Shaping a minibinder for Canibacter glutaredoxin

The target is a glutaredoxin from Canibacter, or possibly one domain of it: MASEVVELTLVGKPDCHLCDDAKEVIERVRKAAASNEIGLQYVEVNILENNQMAEKYGEEIPVVLLNGSPYASFHIYEDKLAYAILHERDRMRAKARRWWRRRK

The starting binder has 65 residues: GSLSRAEEFKRRARRILRAFPERDRRFAESFLEPLTEESFRGYSERMLEEILEELERVASYYRSR

This is the structural model for those sequences.
Amino acid sequence: MASEVVELTLVGKPDCHLCDDAKEVIERVRKAAASNEIGLQYVEVNILENNQMAEKYGEEIPVVLLNGSPYASFHIYEDKLAYAILHERDRMRAKARRWWRRRK
Amino acid sequence: GSLSRAEEFKRRARRILRAFPERDRRFAESFLEPLTEESFRGYSERMLEEILEELERVASYYRSR
């Protein structure tokens, strides 16, 4: 129950128009999440300061990761992102509940 | 022409959202209800289906108790 916060990471860089667009989308999603008490934590990664991320994602920025897994790149749509956040949170909940006794 | 495209999508999405607990539903609706016919002109049919499929995936967690 305590692990219901989805971690959203934006991998990008300064002076990047698509990255700025993604930030605006994410800010709207974060505000709605806060208003409805949907657990969401936000982190930005600047590839100019992170060689690992630059190597992994530098040709695809902006990249949104949910709980460390790539979700989308280039163009981020706020409705799809919002629903993916709920899906990821519910996956976390289902994993925590575990139905190993007699699940069919 | 396209007078019902946005309305049909919203109707389908609202039906799925009935399975959502109230707070989750309000969150999802805040991104659904503001969409206009102009918004929908930028979405392909495949993209609209993907959105509905994602909503169905979320709904399945509520239905599986």

The site is mostly helical. On the target, Val29, Ala32, Ala33, Ile38, Ala82 and Leu86 form a nonpolar patch, while Tyr83 and His87 lie along a helix studded with charges, including Asp79, Lys80, Arg89 and Asp90. The binder approaches with a helix carrying Phe27 and Phe31, a loop carrying Tyr43, and its long C-terminal helix.

Every structure and binding outcome here comes from computation, with nothing measured in a lab. Each design adds swaps to the best design so far and is compared with it.

What happens with L55W and S64K, both in the binder's C-terminal helix? Prediction: a large loss of binding. The binder's Leu55 rests against the target's Tyr83, whereas Ser64 has no lasting contact. The variant cannot be placed reliably on the target. Tryptophan may be too bulky beside Tyr83, though the swaps are not tested separately.

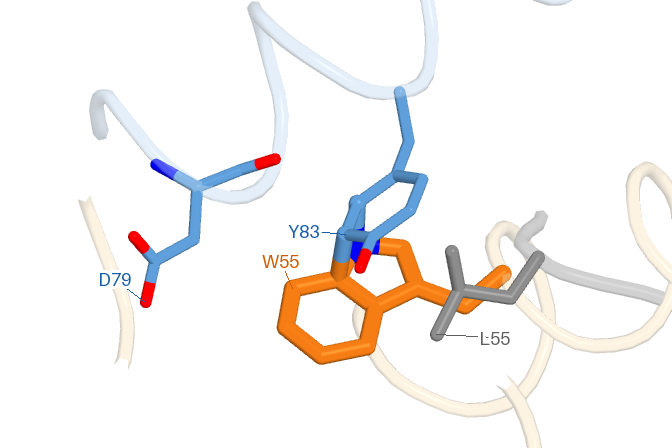
L55W near the target's Asp79 and Tyr83, with the old side chain in gray, the new one in orange and target residues in blue. Dashes in these pictures mark polar contacts in a single prediction; some don't hold up in repeat predictions, and the text doesn't count them.

How do I51E and V58F fare in the same helix? Prediction: they diminish binding. The binder's Ile51 lies against the target's Asp79, Lys80 and Tyr83. Glutamate forms a salt bridge with Lys80, but gives up the Tyr83 contact and brings negative charge near Asp79, probably a poor trade. Phe58 adds Tyr83 to valine's contacts with the target's Leu86 and His87. Elsewhere, the binder's Glu50 loses its own bridge to Lys80.

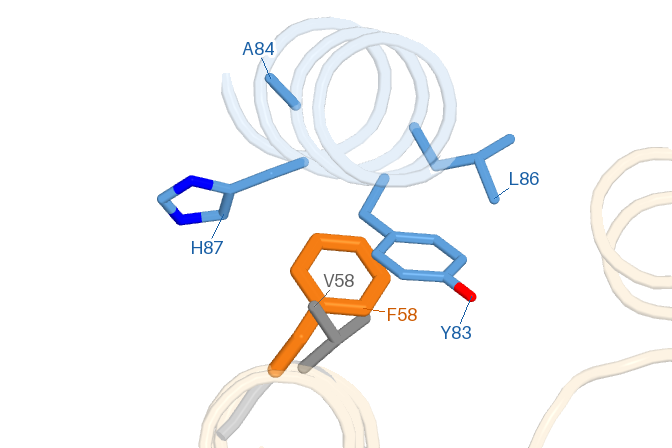
V58F with the target's Tyr83, Leu86 and His87, the old binder overlaid on the new pose.

What about D24Y and R26Q, early in the helix carrying Phe27? Prediction: binding falls sharply. The binder's Asp24 forms a salt bridge with the target's Arg89, which neutral tyrosine cannot reproduce, while Arg26 only grazes the target's Asn36. The lost bridge is a plausible cause, but no dependable complex emerges to check.

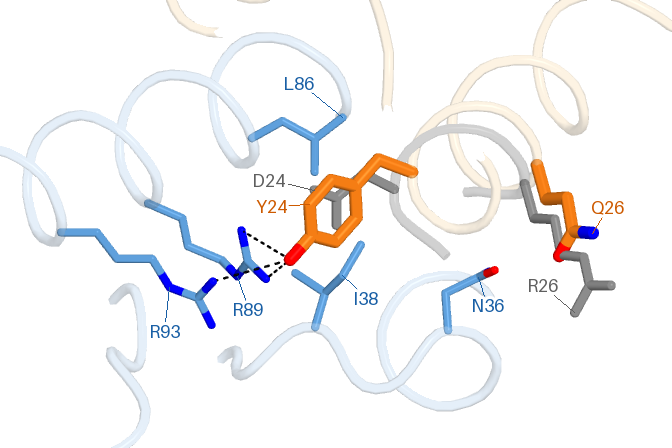
D24Y and R26Q near the target's Asn36, Leu86 and Arg89.

What do the neighboring swaps R57L and V58I do? Prediction: a gain in binding. The binder's Leu57 meets the target's His87 as arginine did, now with a compact, uncharged side chain. Ile58 keeps valine's contact with His87 and trades the target's Leu86 for Tyr83. Moderately sized hydrocarbons may fit these rings better, although the credit belongs to the pair. This becomes the best design so far, and both swaps carry forward.

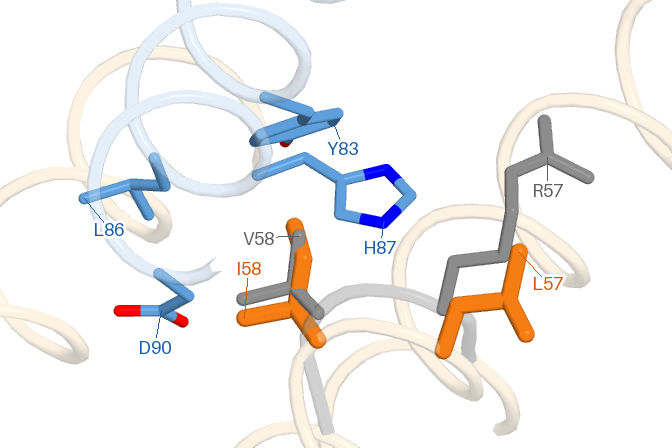
V58I and R57L beside the target's Tyr83, Leu86 and His87.

How does the binder respond to F31Y and E54D? Prediction: a large loss, with no trustworthy bound structure. The binder's Phe31 nestles among the target's Val29, Ala32, Glu78, Asp79 and Ala82, and Glu54 hydrogen-bonds to the target's His87. Tyrosine adds a polar hydroxyl to a partly nonpolar site, and the shorter aspartate may fall short of His87.

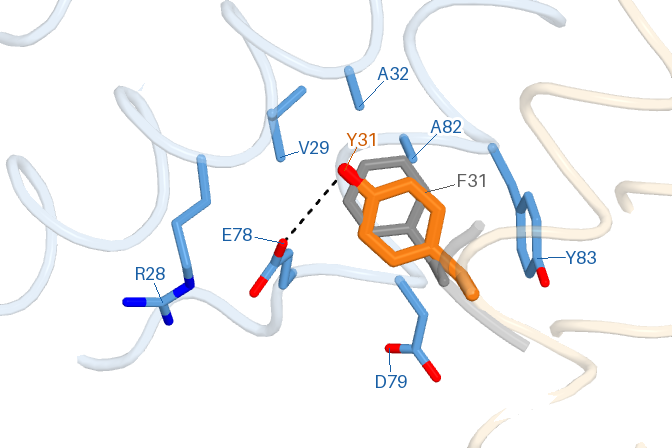
F31Y among the target's Val29, Ala32, Glu78, Asp79 and Ala82.

Where do F20E and L57F lead? Prediction: binding is greatly diminished. The binder's Phe20, in a loop, just brushes the target's Leu86, and Leu57 leans on the target's His87. One swap puts a charge near nonpolar surface and the other adds bulk. The resulting pose is too uncertain to show which matters.

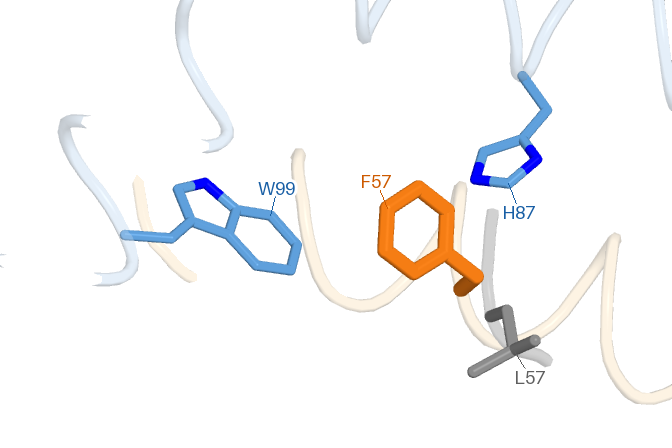
L57F with the target's His87 and Trp99.

What if F31Y comes with F20M instead? Prediction: a loss of binding. The binder's Tyr31 gains a hydrogen bond to the target's Glu78 but loses phenylalanine's contact with Val29. Met20 makes no consistent contact, giving up the light touch on the target's Leu86. The new hydrogen bond is not enough to put this pair ahead.

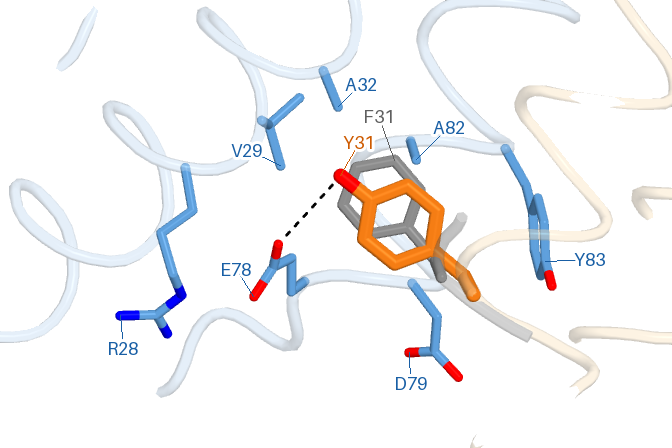
F31Y with the target's Val29, Ala32, Glu78 and Ala82.

How about F31L with M47E? Prediction: this pair weakens binding. The binder's Leu31 keeps the target's Val29, Ala32 and Glu78 and picks up Arg28, but leaves Asp79 and Ala82, suggesting that it spans the site less well than a ring. Glu47 abandons methionine's contact with the target's Tyr77. Hydrogen bonds from the binder's Ala28 backbone to Tyr83 and from its Glu54 to His87 also disappear.

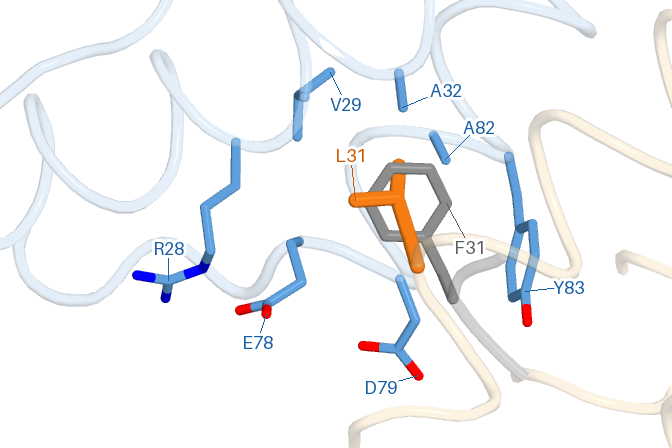
F31L among the target's Arg28, Val29, Ala32, Asp79 and Ala82.

What comes of A28V and Y61R, one in each contacting helix? Prediction: a steep drop in binding. The binder's Val28 still touches the target's Tyr83, but without the backbone hydrogen bond that alanine made. Tyr61 spreads across the target's His87, Asp90, Arg91 and Ala94, whereas arginine holds only Asp90, adding a salt bridge there. That charge pair seems a poor substitute for broad contact.

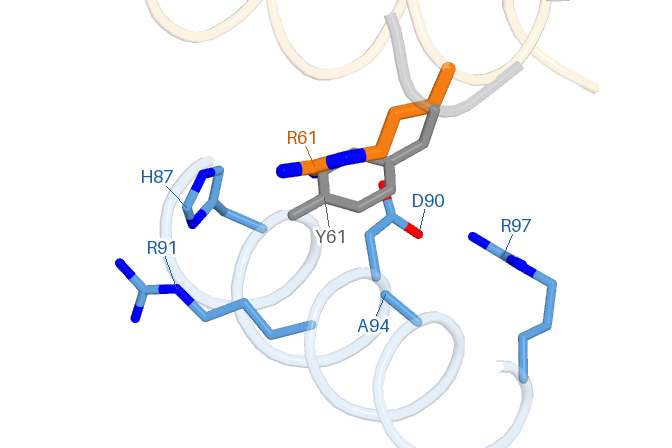
Y61R with the target's His87, Asp90, Arg91 and Ala94.

What is the effect of D24Q and F27H? Prediction: a large loss, leaving the binder without a credible position on the target. The binder's Phe27 covers the target's Ala32, Ala33, Asn36, Ile38, Ala82 and Leu86, a mostly greasy surface that probably suits polar histidine poorly. Glutamine at 24 also removes the charge paired with the target's Arg89.

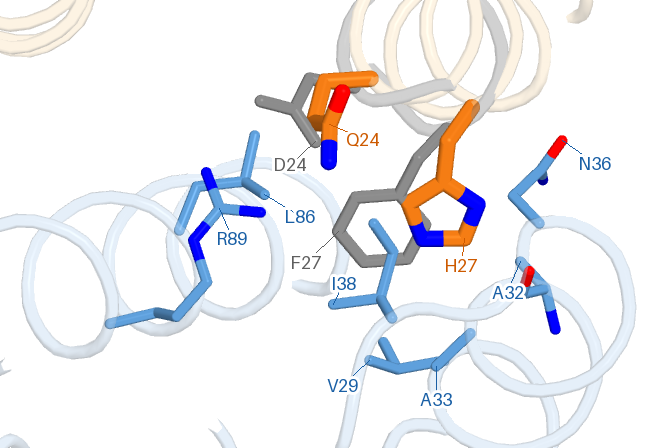
F27H and D24Q near the target's Ala32, Ile38, Leu86 and Arg89, the variant overlaid on the earlier design's pose.

And Y61R together with D24M? Prediction: much weaker binding. The binder's Met24 reaches the target's Leu86 and escapes aspartate's unfavorable closeness to Asp90, but forfeits the Arg89 salt bridge. Arg61 again bridges to the target's Asp90 while leaving His87, Arg91 and Ala94. Seeing the same retreat with a different partner swap strengthens the case for a ring at 61.

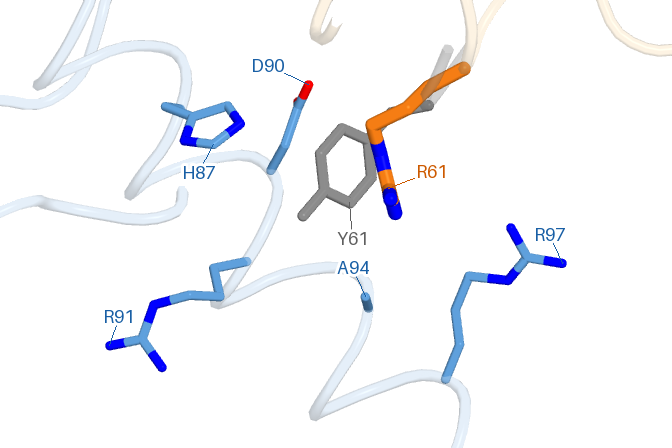
Y61R beside the target's His87, Asp90, Arg91 and Ala94.

How do A28V and F31R perform together? Prediction: they greatly diminish binding, and no convincing complex forms. Arginine at the binder's position 31 might seem a match for the target's Glu78 and Asp79, but it also brings charge toward Val29, Ala32 and Ala82. Valine at 28 may crowd the spot where alanine meets the target's Tyr83.

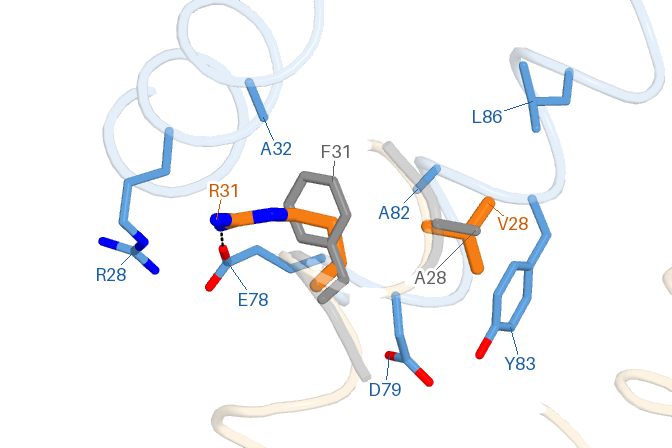
F31R and A28V with the target's Ala32, Glu78, Asp79 and Tyr83.

What happens when F27M and F31I replace two rings with other nonpolar side chains? Prediction: a large loss. The binder's two phenylalanines jointly cover the target's nonpolar patch, and both touch its Ala32 and Ala82. Shape probably matters here as well as greasiness, although the variant's placement is too doubtful to reveal new contacts.

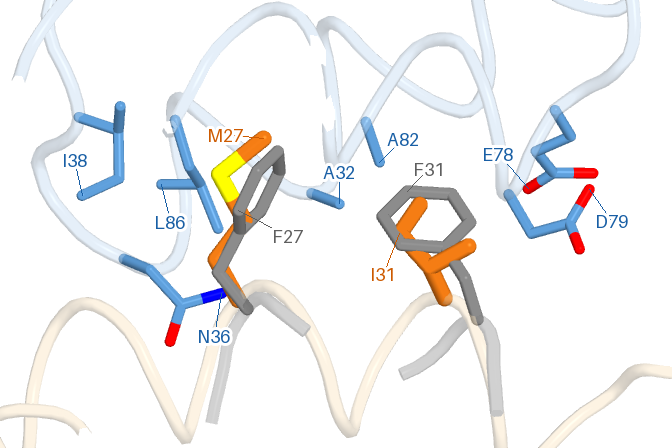
F27M and F31I near the target's Ala32, Ile38, Ala82 and Leu86.

What do L32Y and Y62L bring? Prediction: reduced binding. The binder's position 32 skims the target's Tyr83 with either side chain. The clearer change is at 62, where tyrosine hydrogen-bonds to the target's Arg89 and Asp90. Leucine has no hydroxyl and makes only faint contact with Asp90, which likely contributes to the loss.

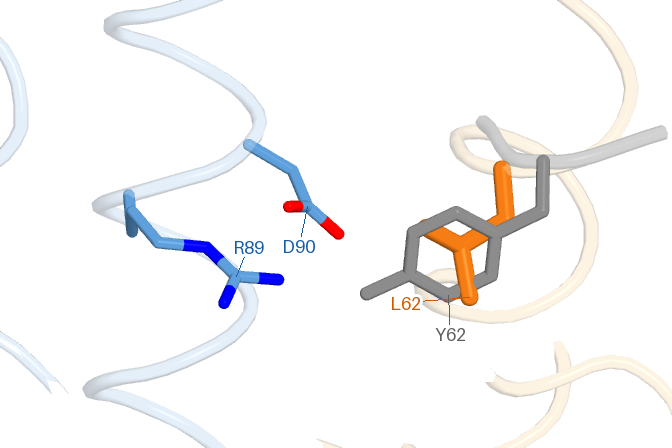
Y62L beside the target's Arg89 and Asp90.

How does the binder take I51Y and I58Q? Prediction: binding drops steeply, with no reliable pose. The binder's Ile51 contacts the target's Lys80 and Tyr83, and Ile58 contacts Tyr83 and His87. A bulky ring at one position and a polar amide at the other may disrupt the nonpolar fit around Tyr83.

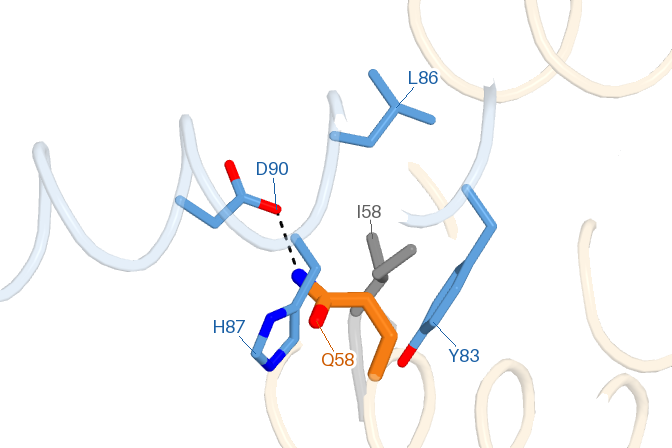
I58Q with the target's Tyr83, Leu86 and His87.

What follows from L32F and Y61F? Prediction: they boost binding. The binder's Phe61 keeps tyrosine's contacts with the target's His87, Asp90, Arg91 and Ala94, so the hydroxyl appears dispensable. Phe32, like leucine, only grazes the target's Tyr83, although the binder's Phe31 now reaches that ring and its Tyr43 leaves the target's Tyr77. These small shifts do not clearly explain the gain. Both swaps join the best design so far.

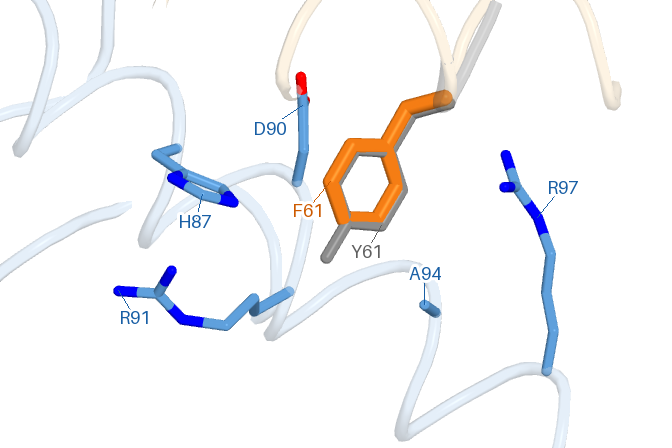
Y61F with the target's His87, Asp90, Arg91 and Ala94.

What about F31I with F32V on this new background? Prediction: a large loss of binding. The binder's Ile31 retains the target's Val29, Ala32 and Glu78 but loses Asp79, Ala82 and Tyr83. Val32 sits more firmly against Tyr83, yet the binder's Ala28 loses both its contact and its backbone hydrogen bond there. The smaller side chains may let this helix settle differently.

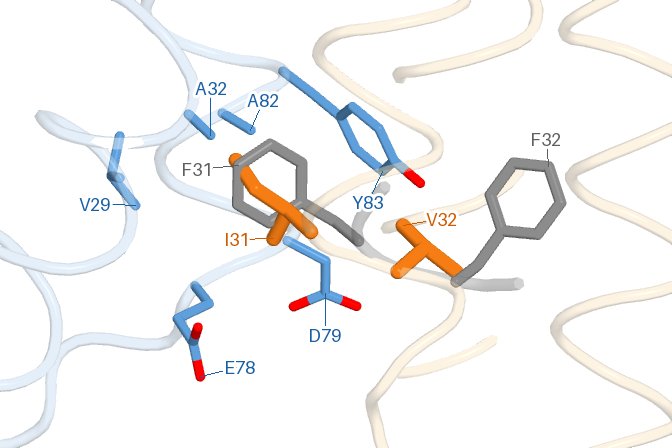
F31I and F32V with the target's Val29, Asp79, Ala82 and Tyr83.

How does F31I fare alongside S30A? Prediction: binding is again greatly diminished. The binder's Ala30 lightly touches the target's Ala32, as serine did, and also Asn36. Ile31 keeps most of phenylalanine's neighbors but misses the target's Tyr83, while the binder's Phe61 loses the target's His87 and Arg91. Every design with Ile31 fares badly, which points to that swap without isolating it.

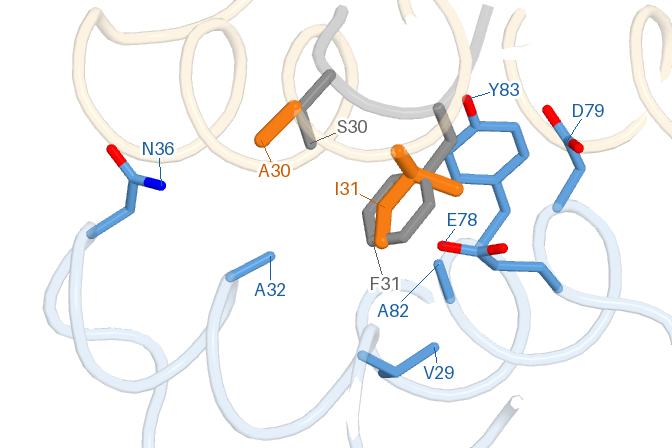
F31I and S30A with the target's Ala32, Asn36, Ala82 and Tyr83.

The best design overall carries L32F, R57L, V58I and Y61F. It shows a large predicted gain over the start, and its modelled interface is a confident one.

Its sequence is: GSLSRAEEFKRRARRILRAFPERDRRFAESFFEPLTEESFRGYSERMLEEILEELELIASFYRSR

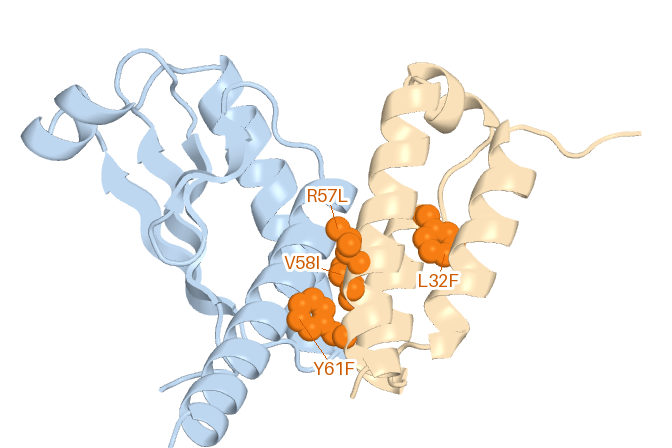
The final complex, with the target in pale blue, the binder in pale orange and side chains that differ from the start as orange spheres.

So what does this target want? Because the swaps come in pairs, preferences at single positions are inferences. The predictions favor phenylalanine at the binder's positions 27 and 31 to cover the target's nonpolar patch, with a small Ala28 beside the target's Tyr83. Along the binder's long helix, they favor Ile51, Leu55, Leu57 and Ile58, medium-sized nonpolar side chains that flank the target's Tyr83 and His87. A ring at 61 extends the contact to the target's Ala94, and Phe61 does best in company with Phe32.

The favored designs also keep their polar links: the binder's Arg23 to the target's Glu37, Asp24 to Arg89, Tyr43 to Asp79, Glu50 to Lys80, Glu54 to His87, and Tyr62 to Arg89 and Asp90. The predictions argue against replacing the rings at 27 and 31, putting bulky aromatics at 51, 55, 57 or 58, removing the charge at 24 or the hydroxyl at 62, and trading broad contact at 51 or 61 for a salt bridge.